Engineer: The target is Pseudomonas DNA polymerase III subunit beta, possibly just one domain: MKPSDAIRGKEGAIKRLVESYGFVSPQLFGSTVRGDDQEGSDLDILATIPSSKTGTISLFDIADLEDELQVLIGVPVDFNIGNNMPEHFWQEIESKMIEL

The starting design is a 71-residue minibinder: SMEEGIEIFMDVLREFAEKSPDARELYEELKRLKEEGDFEAAGYKVTTEIGKFLADKDFKEELHRRLRAAR

A model of the two together, with the target as the first chain:
């Protein structure tokens, strides 16, 4: 199953799960947004750590969130954190994102 | 714990330091902050830099493998 099919009808649940860990502004990017995703493609998700949560979100929480997202969605998930991403990252995705 | 996560992250940075100047630089800075006892600054530095390293799939896979093993 390709990621764009797997997320259909789950967008709200994905948003709630990401936000439950303290992240804000969850967004999709990558092949799912470009429309060239295939079976076996990862679902690329980006979210932001608000300044109020910097000291409360651990690396264990991040790994757990990614695992829970994969269980929820049923495809591989590549969860990313947008805080201070290098400029070339933003250029590569050409700011093509879908806000959840 | 937060400190345990930072230590694991530093271990992975050290492993990647030969092929990644970014990993070496961050490892050395976190090592200095830890030696100074400034774990709050170390945690902040990890948070501001982690996104770049999670975007590296080899790094992320190794980090997550170690985090899962520690749980």
């Amino acid at each position: 199953m390709k990621p764009s099919d797997a997320i259909r009808g789950k967008e709200g649940a994905i948003k709630r799960l990401v936000e439950s860990y303290g992240f804000v502004s969850p967004q999709l990017f990558g092949s799912t947004v470009r429309g060239d995703d295939q079976e076996g493609s990862d679902l690329d998700i980006l979210a932001t750590i608000p300044s109020s949560k910097t000291g409360t979100i651990s690396l264990f929480d991040i790994a757990d969130l990614e695992d829970e997202l994969q269980v929820l969605i049923g495809v591989p998930v590549d969860f990313n954190i947008g805080n201070n991403m290098p400029e070339h990252f933003w250029q590569e995705i050409e700011s093509k994102m879908i806000e959840l | 714990s937060m400190e345990e996560g930072i230590e694991i992250f530093m271990d992975v940075l050290r492993e990647f330091a030969e092929k990644s100047p970014d990993a070496r630089e961050l490892y050395e800075e976190l090592k200095r902050l830890k030696e100074e006892g400034d774990f709050e600054a170390a945690g902040y530095k990890v948070t501001t830099e982690i996104g770049k390293f999670l975007a590296d799939k080899d790094f992320k896979e190794e980090l997550h493998r170690r985090l899962r093993a520690a749980r």

How does it sit?

Analyst: All structures and binding effects here are model predictions, so experiments might disagree. Binder helices 1, 3 and 4 surround the target's hydrophobic Leu59 and Phe60. Helix 3 also meets target loops at Thr54, Ile81, Met85 and Pro86, while helix 4 forms salt bridges with target Glu66, Asp67 and Asp78.

Engineer: Should I expect changing the binder's threonine 47 to serine to boost binding?

Analyst: Yes, a large boost is predicted, and this becomes the incumbent. On helix 3, Thr47 only grazes target Ile49 and Thr54. Serine settles against Thr54 and hydrogen-bonds to the target's Gly55 backbone, while binder Gly51 and Lys52 gain backbone bonds to target Asn83 and Asn84. Losing a methyl group probably lets the helix sit closer.

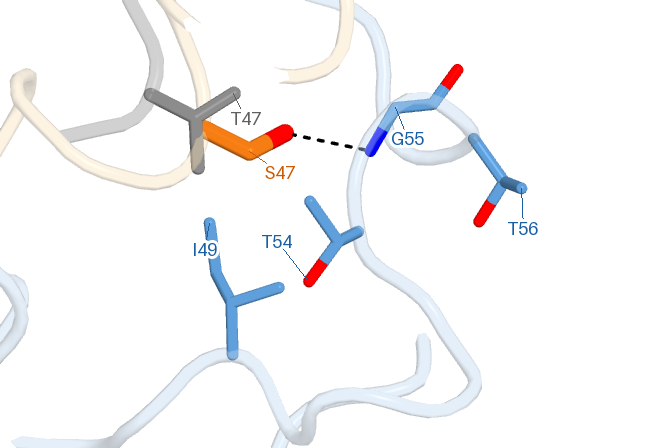
Threonine 47 to serine, old side chain gray and new orange, with target Ile49, Thr54, Gly55 and Thr56 in blue. The close-ups each come from a single predicted structure, whose polar contacts are dashed; the description keeps to bonds found in a majority of the models.

Engineer: Would methionine 2 to phenylalanine, with threonine 48 to serine, bind any differently from the incumbent?

Analyst: Yes, far more weakly, by prediction. On helix 1, Phe2 keeps methionine's contacts with target Thr56, Ile57 and Ser58 and adds Gly55. Binder position 48 stays marginal, losing a light touch on target Thr54. These contacts don't explain the drop.

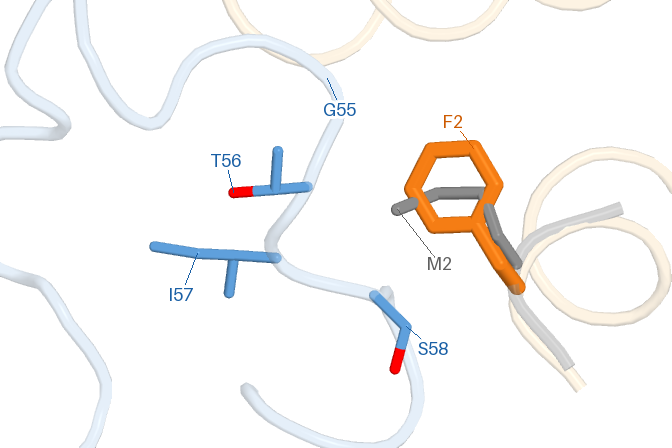
Methionine 2 to phenylalanine beside target Gly55 through Ser58.

Engineer: Say we change alanine 55 to serine. Gain, loss, or no real change?

Analyst: No real change is expected. Either residue rests against target Met85, and the added hydroxyl finds no bonding partner on the target. Alanine stays.

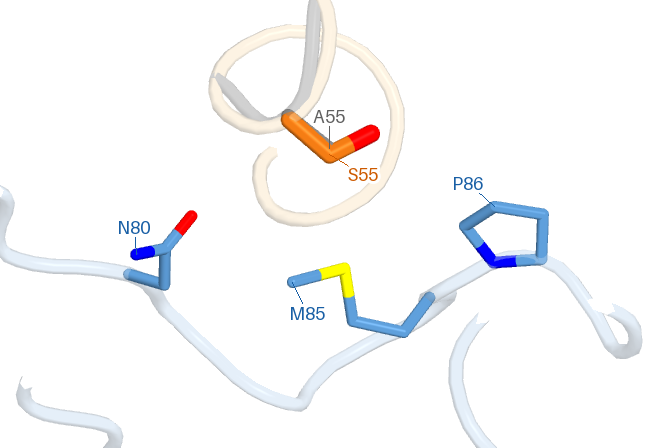
Alanine 55 to serine near target Asn80, Met85 and Pro86.

Engineer: Does glutamate 49 to leucine reduce the binder's hold?

Analyst: No, the predicted hold is unaffected. Leucine keeps the backbone bond to target Asn84 and replaces a side-chain hydrogen bond with packing, apparently an even trade. Glutamate stays.

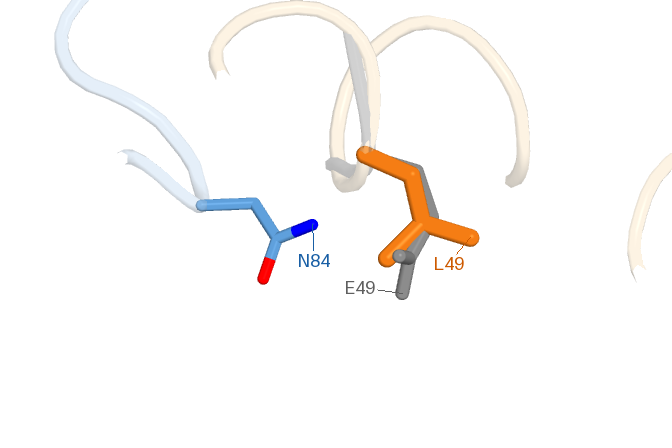
Glutamate 49 to leucine beside target Asn84.

Engineer: Does tyrosine 44 to alanine make a better or a worse binder?

Analyst: A better one in the predictions, and the new incumbent. Tyrosine leans on target Thr54, whereas alanine only brushes Thr54 and Gly55, and binder Ser47 now reaches target Ile49. The ring may have been holding helix 3 away from this loop.

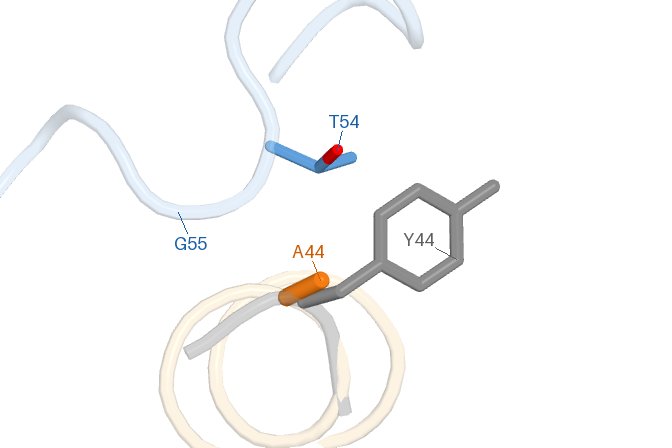
Tyrosine 44 to alanine near target Thr54 and Gly55.

Engineer: Should I expect a boost from lysine 52 to arginine plus histidine 64 to phenylalanine?

Analyst: Yes, a boost is predicted, and both carry forward. Arg52 keeps lysine's contacts and adds a hydrogen bond to the target's Asn84 backbone. On helix 4, Phe64 trades histidine's hydrogen bond to target Glu66 for packing against Ile62, Ala63 and Glu66, a partly nonpolar surface suited to its ring. This round alone cannot divide the credit.

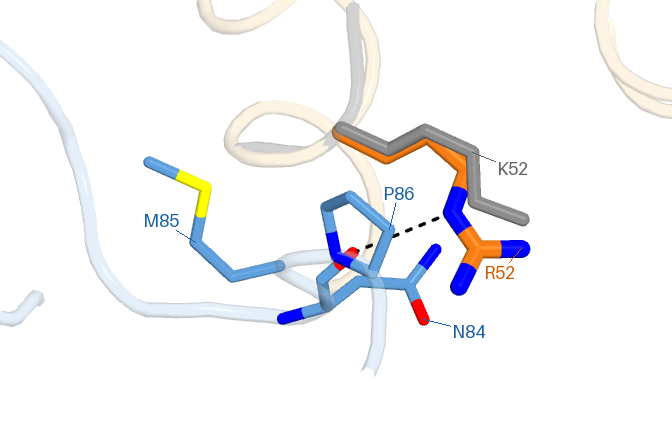
Lysine 52 to arginine beside target Asn84, Met85 and Pro86.

Engineer: Would leucine 54 to tyrosine with arginine 71 to leucine bind any differently?

Analyst: Yes, predicted binding is far weaker. Leu54 lies against target Ile81, and tyrosine extends to Ile62, Phe79 and Glu66 too, but binder Arg52 loses its backbone pairing with target Asn84. At the binder's tail, Leu71 retains target Phe60 but loses salt bridges to Asp64 and Asp67. Crowding or lost charge could be responsible.

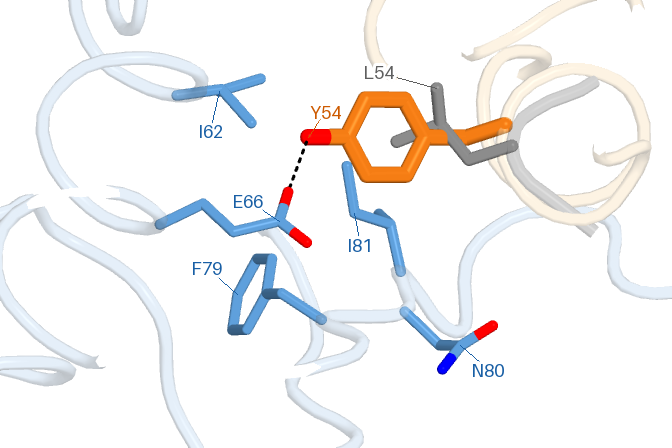
Leucine 54 to tyrosine among target Ile62, Glu66, Phe79 and Ile81.

Engineer: Say we change only arginine 71 to glutamine. Gain, loss, or neither?

Analyst: Neither, by prediction, so arginine stays. Glutamine also keeps target Phe60 and loses those salt bridges. They seem dispensable, which casts suspicion on Tyr54 in the previous round.

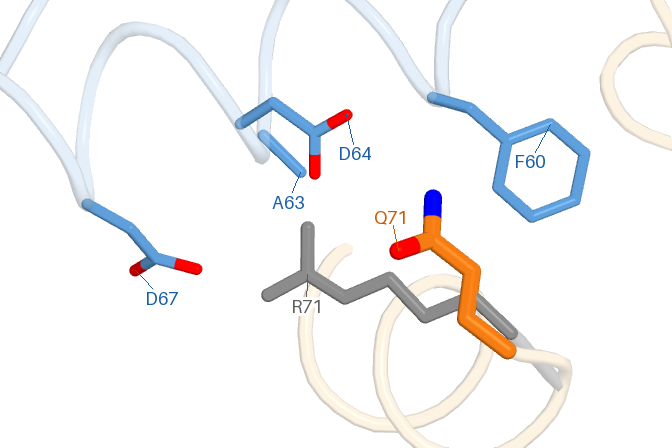
Arginine 71 to glutamine near target Phe60, Asp64 and Asp67.

Engineer: Does glycine 5 to valine, with glutamate 49 to serine, reduce the hold?

Analyst: Yes, the modelled hold falls sharply. Valine presses against target Leu59 and Phe60, which glycine hardly reaches, while binder Met2 loses target Thr56 through Ser58. Ser49 bonds to target Asn84 through backbone instead of side chain. Valine may wedge helix 1 away, though its effect isn't isolated.

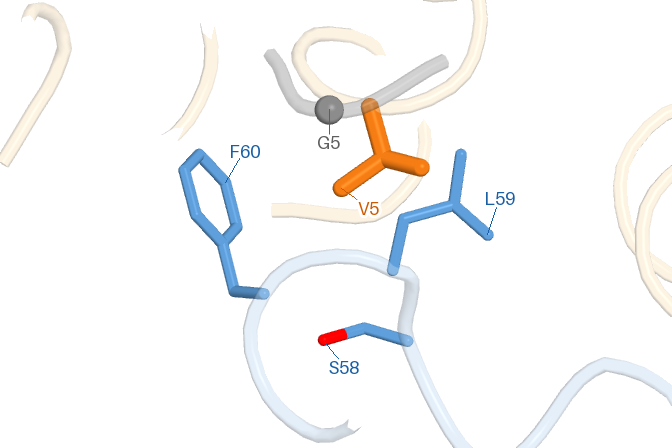
Glycine 5 to valine beside target Ser58, Leu59 and Phe60.

Engineer: Is the binder better or worse with leucine 54 to valine and arginine 71 to glutamine?

Analyst: Neither; predicted binding is comparable, and the incumbent stands. Valine only skims target Phe79 through Ile81, while Gln71 keeps target Phe60 and hydrogen-bonds to Asp64. Position 54 apparently tolerates a smaller hydrophobic residue.

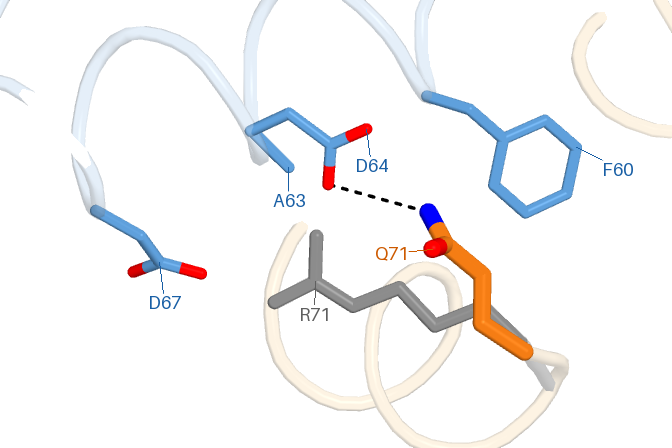
Arginine 71 to glutamine with target Phe60, Ala63, Asp64 and Asp67.

Engineer: Should I expect glycine 51 to leucine plus leucine 67 to glutamate to boost binding?

Analyst: No, expect a steep decline. The modelled binder has no reliable placement, so its new contacts are unknown. In the incumbent, Gly51 pairs backbones with target Asn83, and Leu67 covers target Leu59, Phe60 and Ala63. Bulk at the first site or charge at the second could each be disruptive.

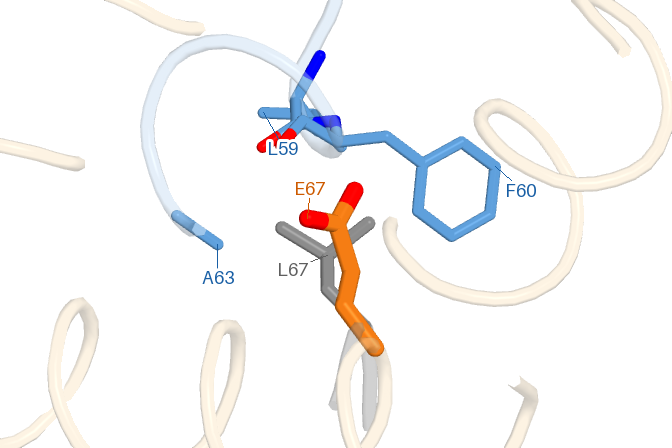
Leucine 67 to glutamate with target Leu59, Phe60 and Ala63.

Engineer: Would arginine 68 to alanine bind any differently?

Analyst: No, essentially the same in the predictions, so arginine stays. Alanine gives up salt bridges to target Glu66 and Asp67 and makes no lasting contact. Competition from water may make those bridges worth little.

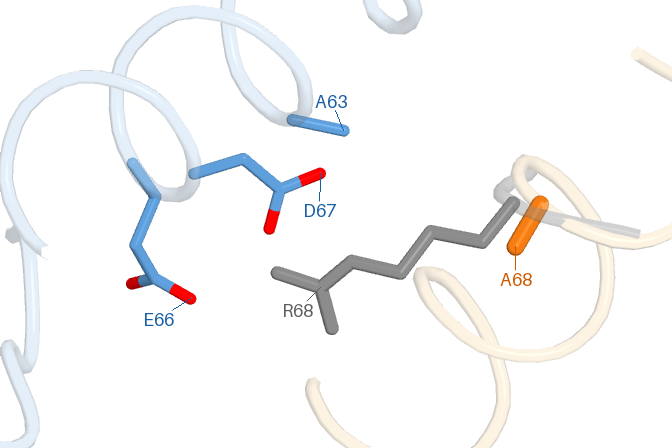
Arginine 68 to alanine near target Ala63, Glu66 and Asp67.

Engineer: Say we combine glutamate 4 to tyrosine and threonine 48 to tryptophan. Gain, loss, or no real change?

Analyst: No real change is computed, and neither is kept. Tyr4 meets target Phe60 as glutamate does. Trp48 makes fuller contact with target Asn83 and Asn84, but binder Gly51 loses its backbone bond, and Ser47 and Ile50 lose some packing. The effects may cancel.

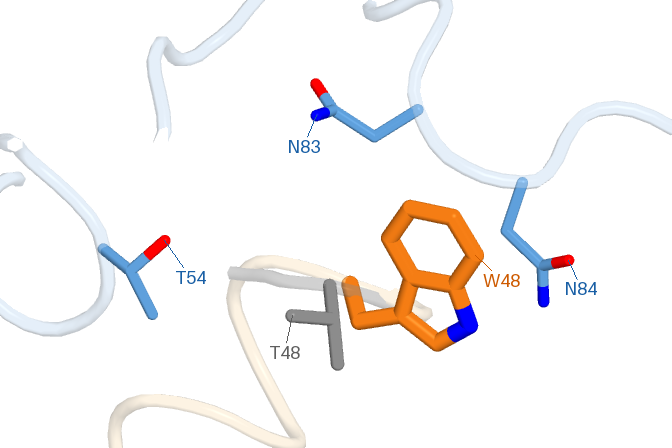
Threonine 48 to tryptophan beside target Thr54, Asn83 and Asn84.

Engineer: Does leucine 54 to arginine reduce the hold?

Analyst: Yes, the predicted hold is greatly reduced. Arginine leaves target Ile81 for Phe29, Asn80, Met85, Phe89 and a salt bridge with Asp78. Meanwhile, binder Ser47 loses target Ile49 and Thr54. Accommodating the long, charged side chain seems to shift helix 3, at a cost the new contacts don't repay.

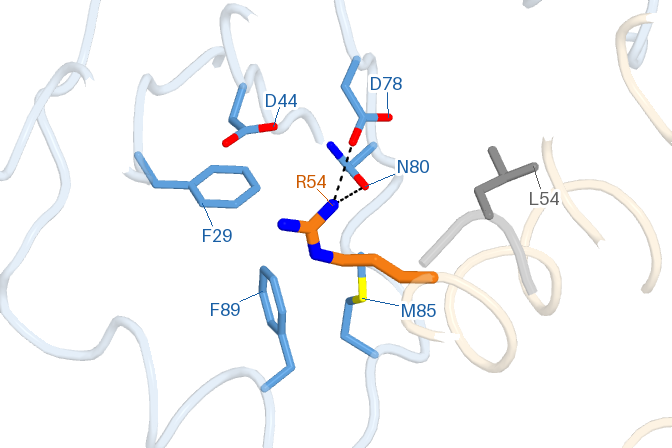
Leucine 54 to arginine, with the old binder overlaid on the new pose, among target Phe29, Asp78, Asn80, Met85 and Phe89.

Engineer: Does returning arginine 52 to lysine make a better or a worse binder?

Analyst: Neither; it is predicted to be comparable, and arginine stays. Lysine keeps target Pro86 and the backbone pairing with Asn84, losing only the extra hydrogen bond. That points to Phe64 as the source of the earlier joint gain.

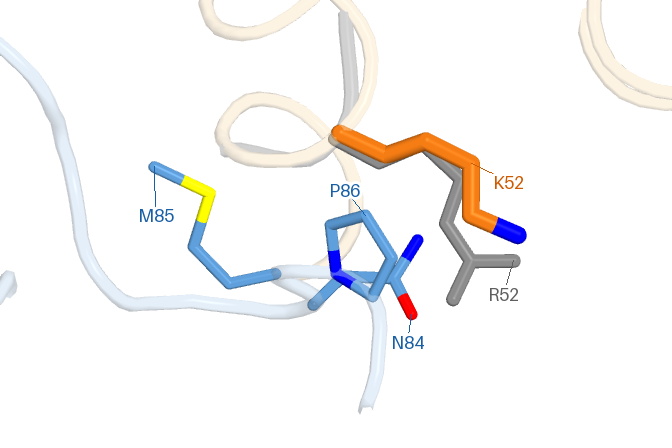
Arginine 52 to lysine beside target Asn84, Met85 and Pro86.

Engineer: Should I expect a boost from serine 47 to tyrosine with arginine 71 to methionine?

Analyst: No, expect a decline. Tyr47 bonds to the target backbone at Ile57 and Leu59 instead of Gly55, and binder Gly51 loses its bond to target Asn83. Met71 touches target Phe60 and Asp64 without salt bridges. Since glutamine is tolerated there, bulk at 47 is the likelier cause.

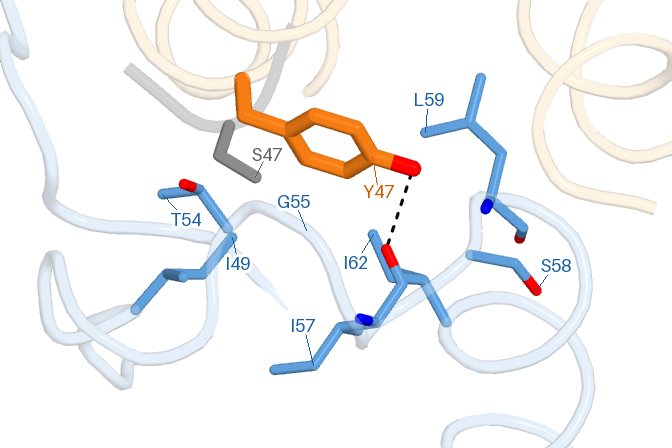
Serine 47 to tyrosine among target Ile49, Thr54, Gly55, Ile57 and Leu59.

Engineer: Which design comes out best?

Analyst: The one carrying tyrosine 44 to alanine, threonine 47 to serine, lysine 52 to arginine and histidine 64 to phenylalanine. Its interface is confidently modelled, and it is predicted to bind far better than the start: SMEEGIEIFMDVLREFAEKSPDARELYEELKRLKEEGDFEAAGAKVSTEIGRFLADKDFKEELFRRLRAAR

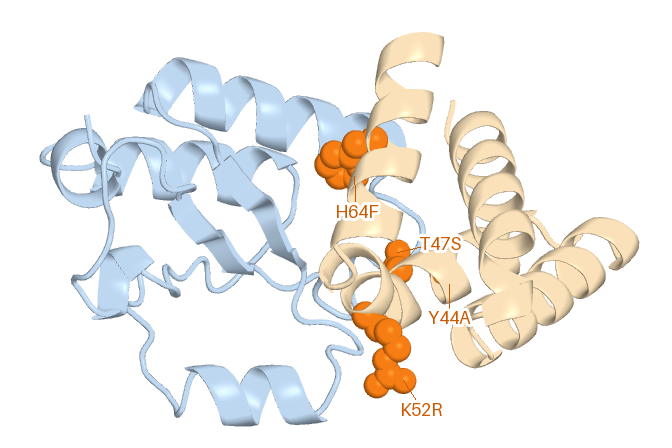
The final complex, target pale blue and binder pale orange, with side chains that differ from the start as orange spheres.

Engineer: What does this target want from a binder?

Analyst: The predictions favor a helix 3 that lies close to the target's loops, with small residues at 44 and 47 and backbone bonds from binder positions 51 and 52 to target Asn83 and Asn84. They also favor hydrophobic cover: binder Phe9, Ile50 and Leu67 around target Leu59, binder Phe64 against target Ile62 and Ala63, and a modest aliphatic residue at 54 by target Ile81. The salt bridges from binder Arg68 or Arg71 appear optional.

They disfavor arginine at 54. On the less certain evidence of paired changes, they also argue against added bulk at binder positions 5, 47, 51 and 54, phenylalanine at 2, and charge at 67. Extra contacts tend not to help when they cost the close backbone fit.